A binder for the SecDF P1 head subdomain-containing protein has to settle against short strands and loops where hydroxyl groups, exposed backbone and charged side chains lie among small nonpolar patches. Covering the nonpolar parts is generally favorable, but each polar group taken out of water needs a new partner at the right distance and angle. Here that task falls to a helical minibinder of 63 residues.

Target sequence: MFLRAVFSIAMLIPVHAWADKGDFTFQIADSVNAIPSACVASLEYSPKDEFDSENVFLSLNSECAKPLTQLTRQNIGKTAIIFYRGNALSPVVITSALGITFRISSKQIPRVILLQMLNDYGVTLKVNG

Starting binder sequence: SEEEAREFFKRLRKQFLKYASEEAYKEFLRDIALDFEQGDIESLEELEETSKKVIEQLKKEAQ

Backbone model:
């Protein structure tokens, strides 16, 4: 027979206690369109390059993108505003009906908001190319 | 052709800058580049149509 071994078990930090992903909002004209975090297929960050281009690329799940495709098709040439957690990011000119990816210039995004967004989505740096 | 595209963008830049900044033009070109990369715009003709709509909207906003 054997004594039971008692281990002091290190506390496992639950993964779900990490930062929550925030929501985006796409606004054009009088139309305000929520983009819940569950609709975000990927978020990519391209740091400033030698051409002074700094971007976030927001890709959506196809089901979530469909209403925005219709909206953007009807508003080519107009300017939309994208928000993250209620904070305005950058204006975006609508150049085509949305497929699945927005490009958001991040040069003018307040650094606190940009860092919050990247941290919330666990974004690693990538070279846009 | 490259020469057709170069001439198109020269004219486009001139027209665009009547109503908006150089920085806005650079942002527009980045969006156009993504459109071509994704297949959302596939030809110079489509680009010309989009560019006309964007410039008309810029004119309207400058009024």

All the structures are predicted, and every effect on binding is computed from them rather than measured.

In the starting model, the binder's helix 2 runs from the charged target residues D52, R103 and K107 to the target loop bearing T95 and S96. Helix 3 lies against target I76, G77, K78 and V93. Each variant is built on and compared with the current lead, the best design so far, and every change is made in the binder.

The first change, D40Q, alters a binder loop residue whose aspartate only grazes target S96, A97 and G99. With D40Q, the predicted association with the target seems to improve. The glutamine brushes the same residues and also target L98. Such light contacts do not explain the gain, although a longer, neutral side chain may be easier to accommodate beside this loop. D40Q is carried forward.

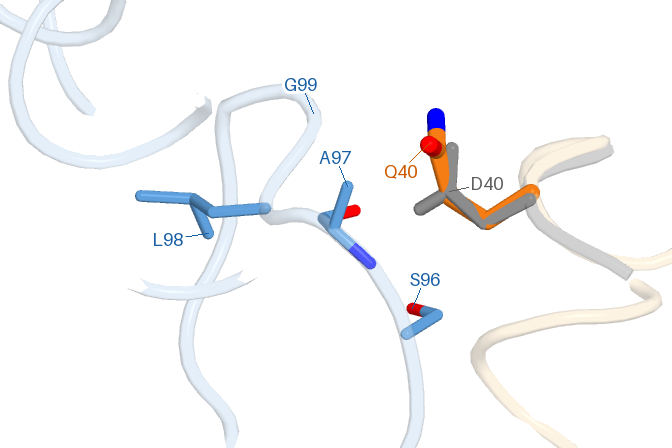
D40Q is shown with the old side chain in gray, the new one in orange, and target S96, A97, L98 and G99 in blue. Dashes in these pictures mark polar contacts in a single prediction; only those that persist from model to model count as bonds in the text.

On helix 2, D35H replaces an aspartate that hydrogen bonds to target T95 and S96. Taken on its own, it appears to strongly disfavor binding in the model. No reliable pose emerges, so the histidine's contacts cannot be read. A compact carboxylate is a good acceptor for hydroxyl groups, and a bulkier, mostly neutral ring probably cannot reproduce that arrangement.

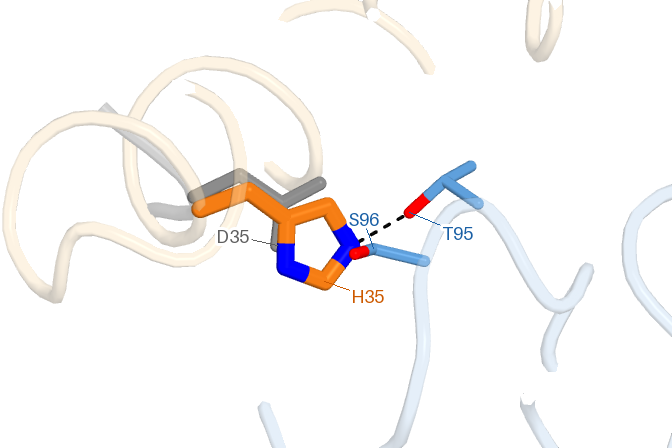
D35H is shown beside target T95 and S96.

E23Q removes the charge from a helix 2 glutamate that forms a salt bridge with target K107 but also sits near the negative target D52. Predicted binding after this change is tentatively reduced. Q23 keeps only a glancing contact with that lysine. Elsewhere, binder Q40 settles against target G99, and binder R30 is no longer close to target K107. The salt bridge seems to be worth more than the relief from nearby like charges.

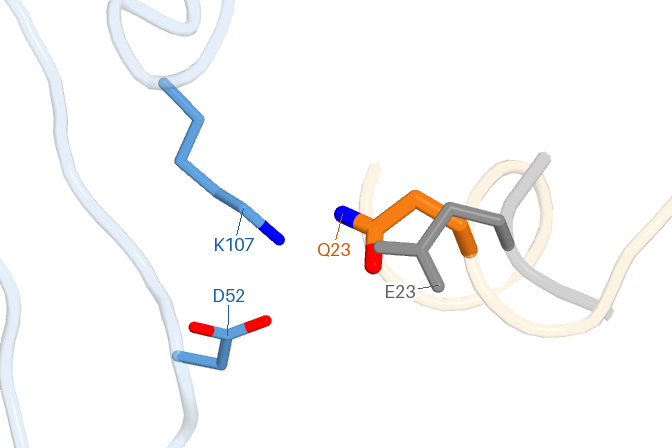
E23Q is shown with target D52 and K107.

D35L puts a leucine in place of the aspartate bonded to target T95 and S96. Once it is made, the binder is expected to grip far more loosely than the current lead does. The model cannot place this variant with confidence. Leucine branches much as aspartate does but has no hydrogen-bonding side chain, which suggests that shape alone is not enough here.

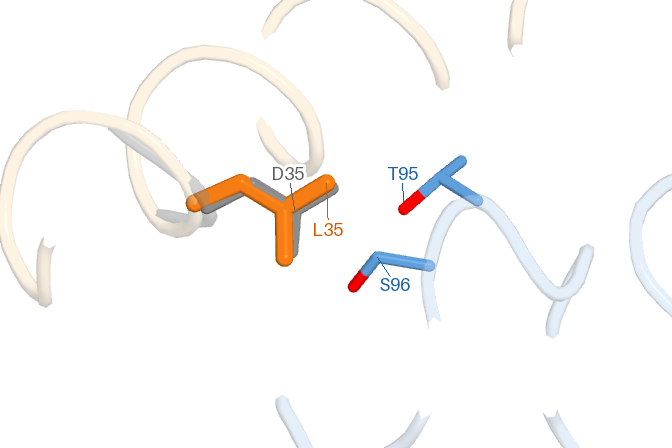
The D35L variant is laid onto the earlier design's pose, beside target T95 and S96.

Q38F changes a helix 2 glutamine that hydrogen bonds to target T101 in the starting model but only skims it in the current lead. This variant is dropped, as it is predicted to bind worse. The phenylalanine finds no lasting contact with the target. A nonpolar ring usually helps only when it has a surface to cover, and this one apparently has none.

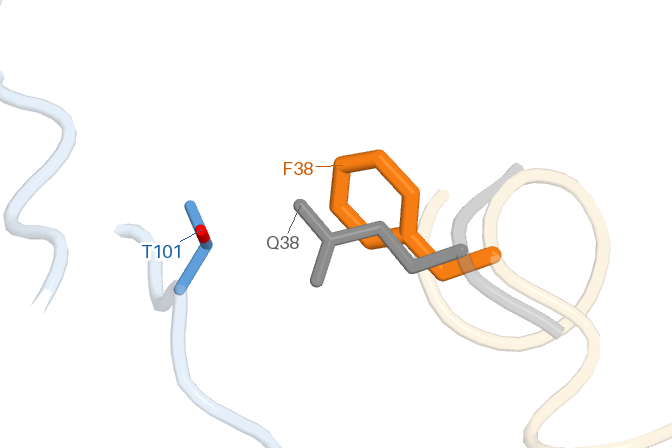
Q38F is shown near target T101.

In the binder's loop, I41Q replaces an isoleucine in faint contact with target T95 and S96. With this change, the modelled binder may well bind less avidly. Q41 makes no consistent target contact, and the binder adopts a different pose. The isoleucine may help set the shape of the loop, though its slight contacts leave the cause uncertain.

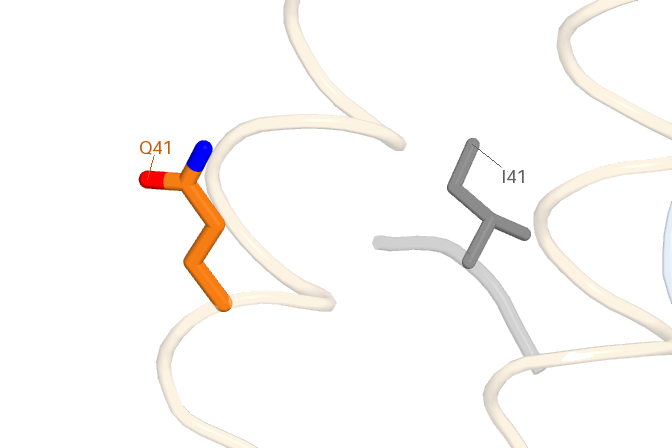
I41Q is shown with the old binder laid onto the new pose and no target residue close enough to draw.

F28Y adds a hydroxyl to a helix 2 ring that rests against target T95. With F28Y, the computed association seems to deteriorate. The tyrosine rests on the same threonine, so the contacts do not account for the loss. One possibility is that the hydroxyl gives up some water without gaining a partner.

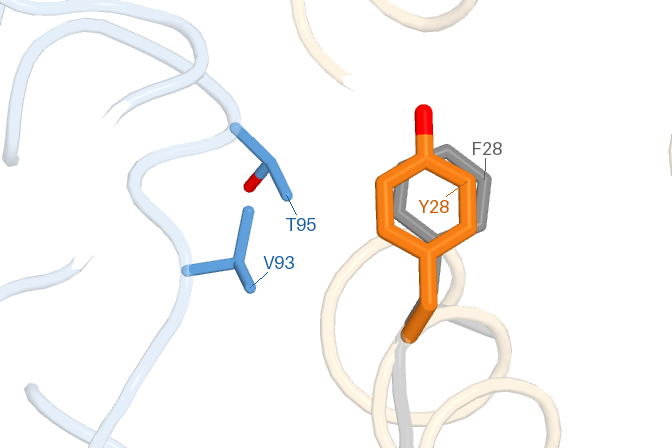
F28Y is shown with target V93 and T95.

R30H alters a well-connected arginine on helix 2. It hydrogen bonds to target S53 and the backbone of target F51, lies against target S53 and R103, and sits near the like charge of target K107. By itself, R30H appears to weigh heavily against predicted binding. The complex has no trustworthy pose. Histidine probably lacks both the reach and the spread of hydrogen-bond donors that let arginine engage this target loop.

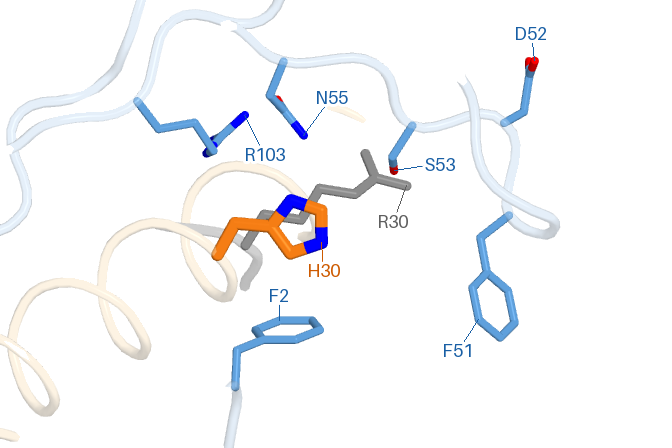
R30H is shown among target F2, F51, D52, S53, N55 and R103.

D35T offers target T95 and S96 a hydroxyl in place of their carboxylate partner. Computed binding after D35T is, tentatively, much reduced. No dependable arrangement of the two proteins is found. Threonine can hydrogen bond, but it is uncharged and has a shorter reach, so polarity alone seems insufficient at this position.

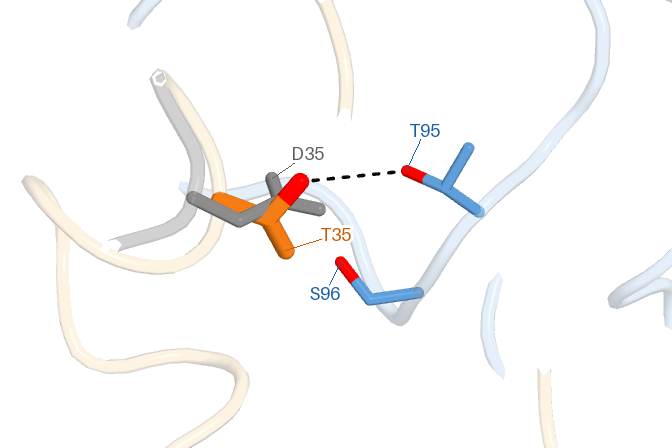
D35T is shown next to target T95 and S96.

Q38N keeps the amide of the glutamine that skims target T101 but shortens its side chain by one carbon. Once this is done, the binder is predicted to hold the target much more loosely than the current lead does. Its placement becomes uncertain. So light a contact cannot explain so large a loss, and asparagine's weaker tendency to form a helix may contribute.

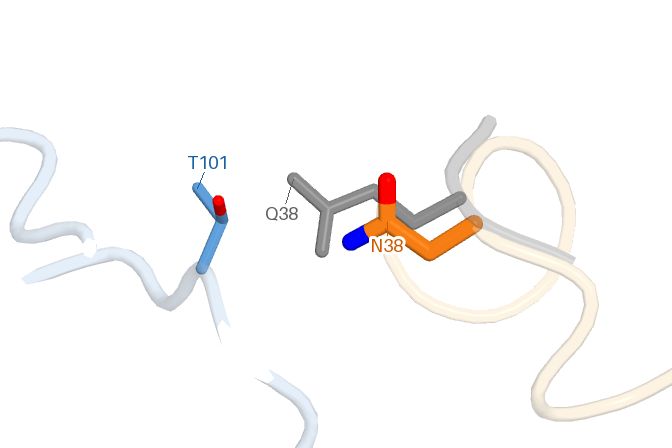
Q38N is shown with target T101.

On helix 3, K53T replaces a lysine that leans on target I76. The variant is set aside, with far worse predicted binding. It yields no credible pose. Lysine carries a long hydrocarbon stem beneath its charge, which can cover a nonpolar neighbor. Threonine probably cannot reach as far, and its branching near the backbone is less suited to a helix.

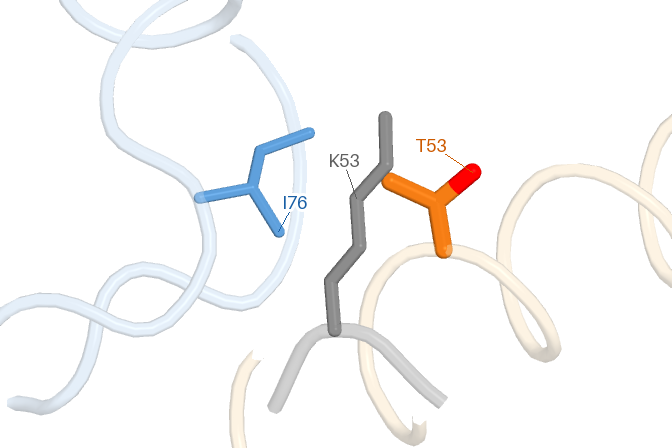
K53T is shown beside target I76.

V54A trims the next residue of helix 3, a valine that fits against target G77 and V93. With V54A, the modelled binder may well bind far less avidly. The prediction does not settle on a pose. Glycine has no side chain, so the binder must supply the bulk at this spot, and alanine likely leaves a gap.

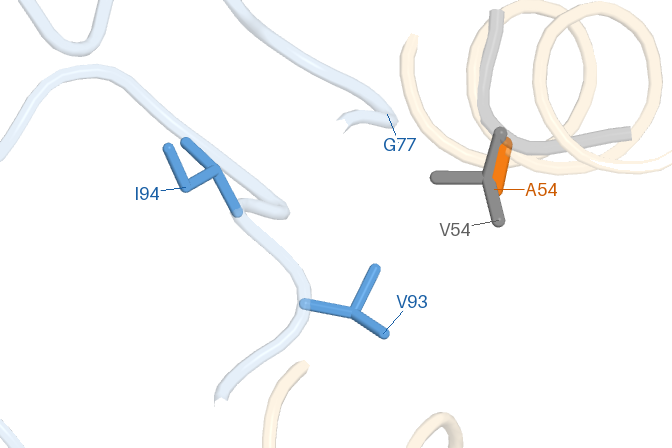
The V54A variant is laid onto the earlier design's pose, with target G77, V93 and I94.

D35V sets a small, branched hydrocarbon where aspartate bonds to target T95 and S96. With it, the predicted association seems to deteriorate sharply. Again there is no reliable complex to inspect. Histidine, leucine, threonine and valine differ widely, so their shared loss of the carboxylate is the simplest explanation for their shared outcome.

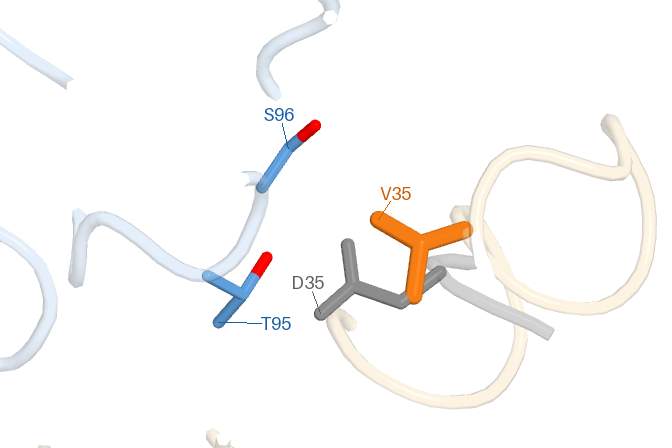
D35V is shown with target T95 and S96.

Q57D puts a shorter, negative side chain on helix 3, where glutamine lies against target G77 and K78. Taken alone, it appears to greatly disfavor binding in the calculation. The binder cannot be confidently positioned. A nearby lysine does not guarantee a salt bridge, and the carboxylate may instead face the target's backbone carbonyls, to which it cannot donate a hydrogen bond.

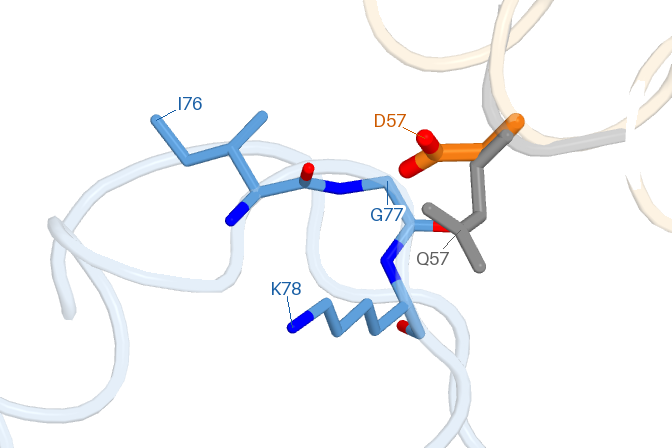
The Q57D variant is laid onto the earlier design's pose, near target I76, G77 and K78.

Back on helix 2, D31Q replaces an aspartate that forms a salt bridge with target R103. Predicted binding after D31Q is tentatively improved. The glutamine holds that arginine through a hydrogen bond and also nestles against target V92 and T95. Its extra length seems to add enough packing to repay the lost charge pair, perhaps because binder E27 already offers the arginine an opposite charge. D31Q joins D40Q in the current lead.

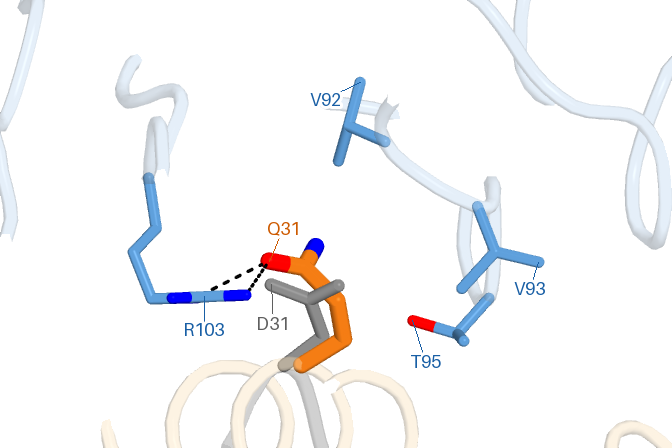
D31Q is shown among target V92, V93, T95 and R103.

L34F and Q57N arrive together. The leucine, on helix 2, rests against target R103, while the glutamine, on helix 3, rests against target G77 and K78. Once both changes are made, the binder is expected to grip more tightly than the current lead does. F34 covers target F57 and T101 as well as the arginine, and N57 keeps the earlier packing while adding a hydrogen bond to the backbone of target G77.

Other contacts shift too. Binder Q40 gains hydrogen bonds to target S96 and the backbone of target G99. Binder R30 gains one to the backbone of target D52, but loses its bond to target S53 and its packing against target R103. Binder E27 loses its bond to target S105. The broader ring and the shorter amide are both plausible contributors, but neither is tested alone, so neither can take the credit. Because asparagine is about the size of aspartate, the result also suggests that Q57D suffers from its charge or its missing donor more than from its length. Both changes are carried forward.

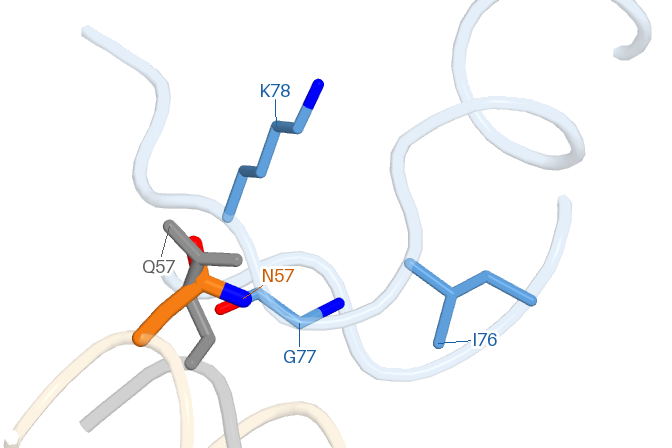
Q57N is shown with target I76, G77 and K78.

Q31N shortens the glutamine that now lies against target T95 and hydrogen bonds to target R103. This variant is dropped, since its computed binding is worse. N31 keeps the bond to the arginine and adds one to the backbone of target V93, but no longer packs against the threonine. Binder E27 gains hydrogen bonds with target R103 and S105, and binder F34 reaches target F102. Added contacts need not mean a better interface. Glutamine's advantage over both aspartate and asparagine suggests that its reach and packing are what count.

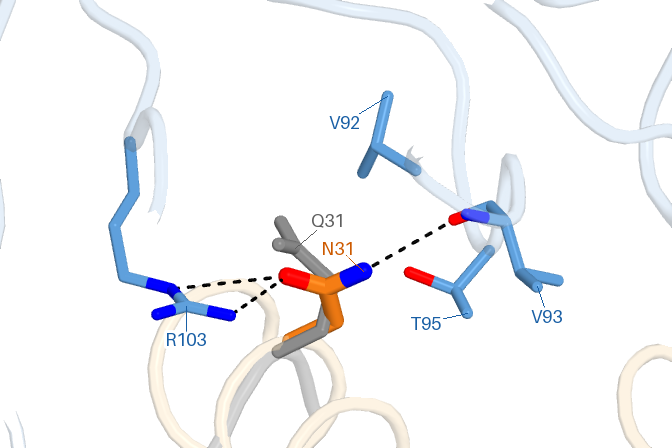
Q31N is shown among target V92, V93, T95 and R103.

D35P brings proline into helix 2 in place of the aspartate bonded to target T95 and S96. With D35P, the modelled binder may well bind much less avidly. No convincing pose results. The carboxylate is lost, as in the other changes at this position, and proline probably also distorts the helix because it lacks a backbone amide hydrogen.

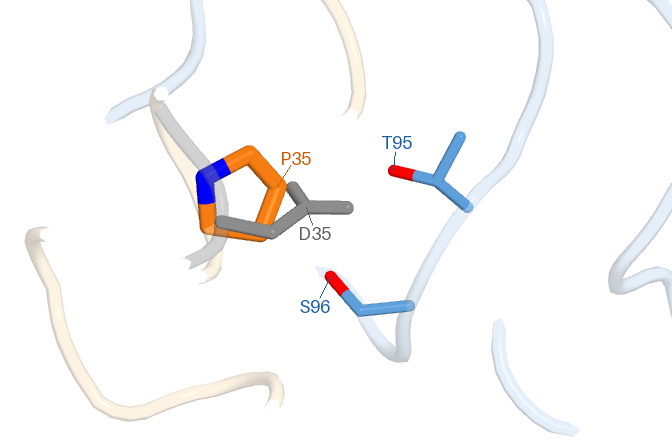
D35P is shown beside target T95 and S96.

I41Y enlarges the loop isoleucine, which in the current lead sits against target S96. With I41Y, the predicted association seems to weaken. Y41 hydrogen bonds to the backbone of target T95. Its neighbor Q40, however, loses its bonds to target S96 and the backbone of target A97 and G99, and merely rests on the serine. As with I41Q, replacing the isoleucine appears to disturb how the surrounding binder meets the target.

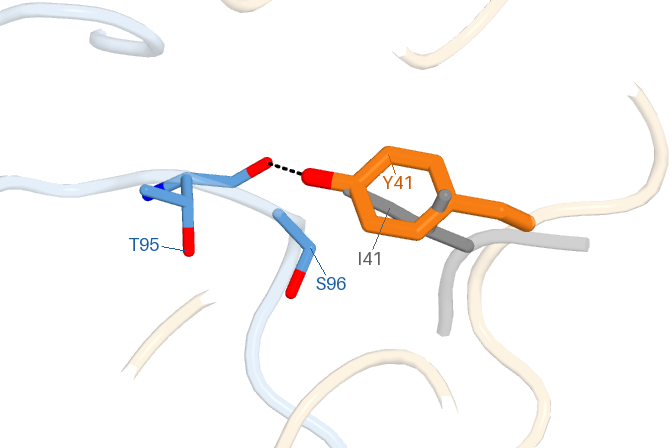
I41Y is shown with target T95 and S96.

The best design of the series carries D31Q, L34F, D40Q and Q57N. It is predicted to bind far better than the starting binder, and its interface is modelled with confidence.

Final binder sequence: SEEEAREFFKRLRKQFLKYASEEAYKEFLRQIAFDFEQGQIESLEELEETSKKVIENLKKEAQ

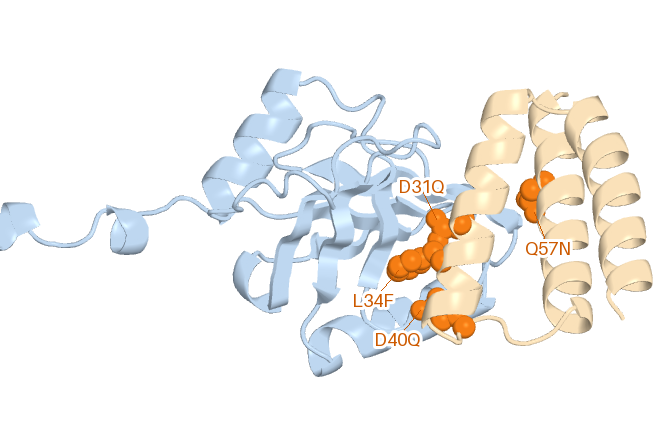
The whole final complex is shown with the target in pale blue, the binder in pale orange, and the side chains that differ from the start as orange spheres.

The predictions favor a binder whose helix 2 presents polar groups of closely matched length and charge. They call most strongly for aspartate at position 35, facing target T95 and S96, and arginine at 30, reaching the target loop from F51 to S53. Glutamate at 23 suits target K107, and glutamine at 31 spans target T95 and R103. Phenylalanine is preferred to tyrosine at 28, and glutamine is the best residue tried at 38, for reasons its contacts do not reveal.

In the binder's loop, the models favor glutamine at 40 for hydrogen bonding, with isoleucine beside it at 41. Helix 3 does best with lysine's long stem at 53 against target I76 and valine's bulk at 54 against target G77 and V93. A neutral amide suits position 57, where asparagine is favored together with phenylalanine at 34. The changes to avoid, by these predictions, are above all replacing the carboxylate at 35, shortening the side chains at 30, 38, 53 or 54, and placing aspartate at 57.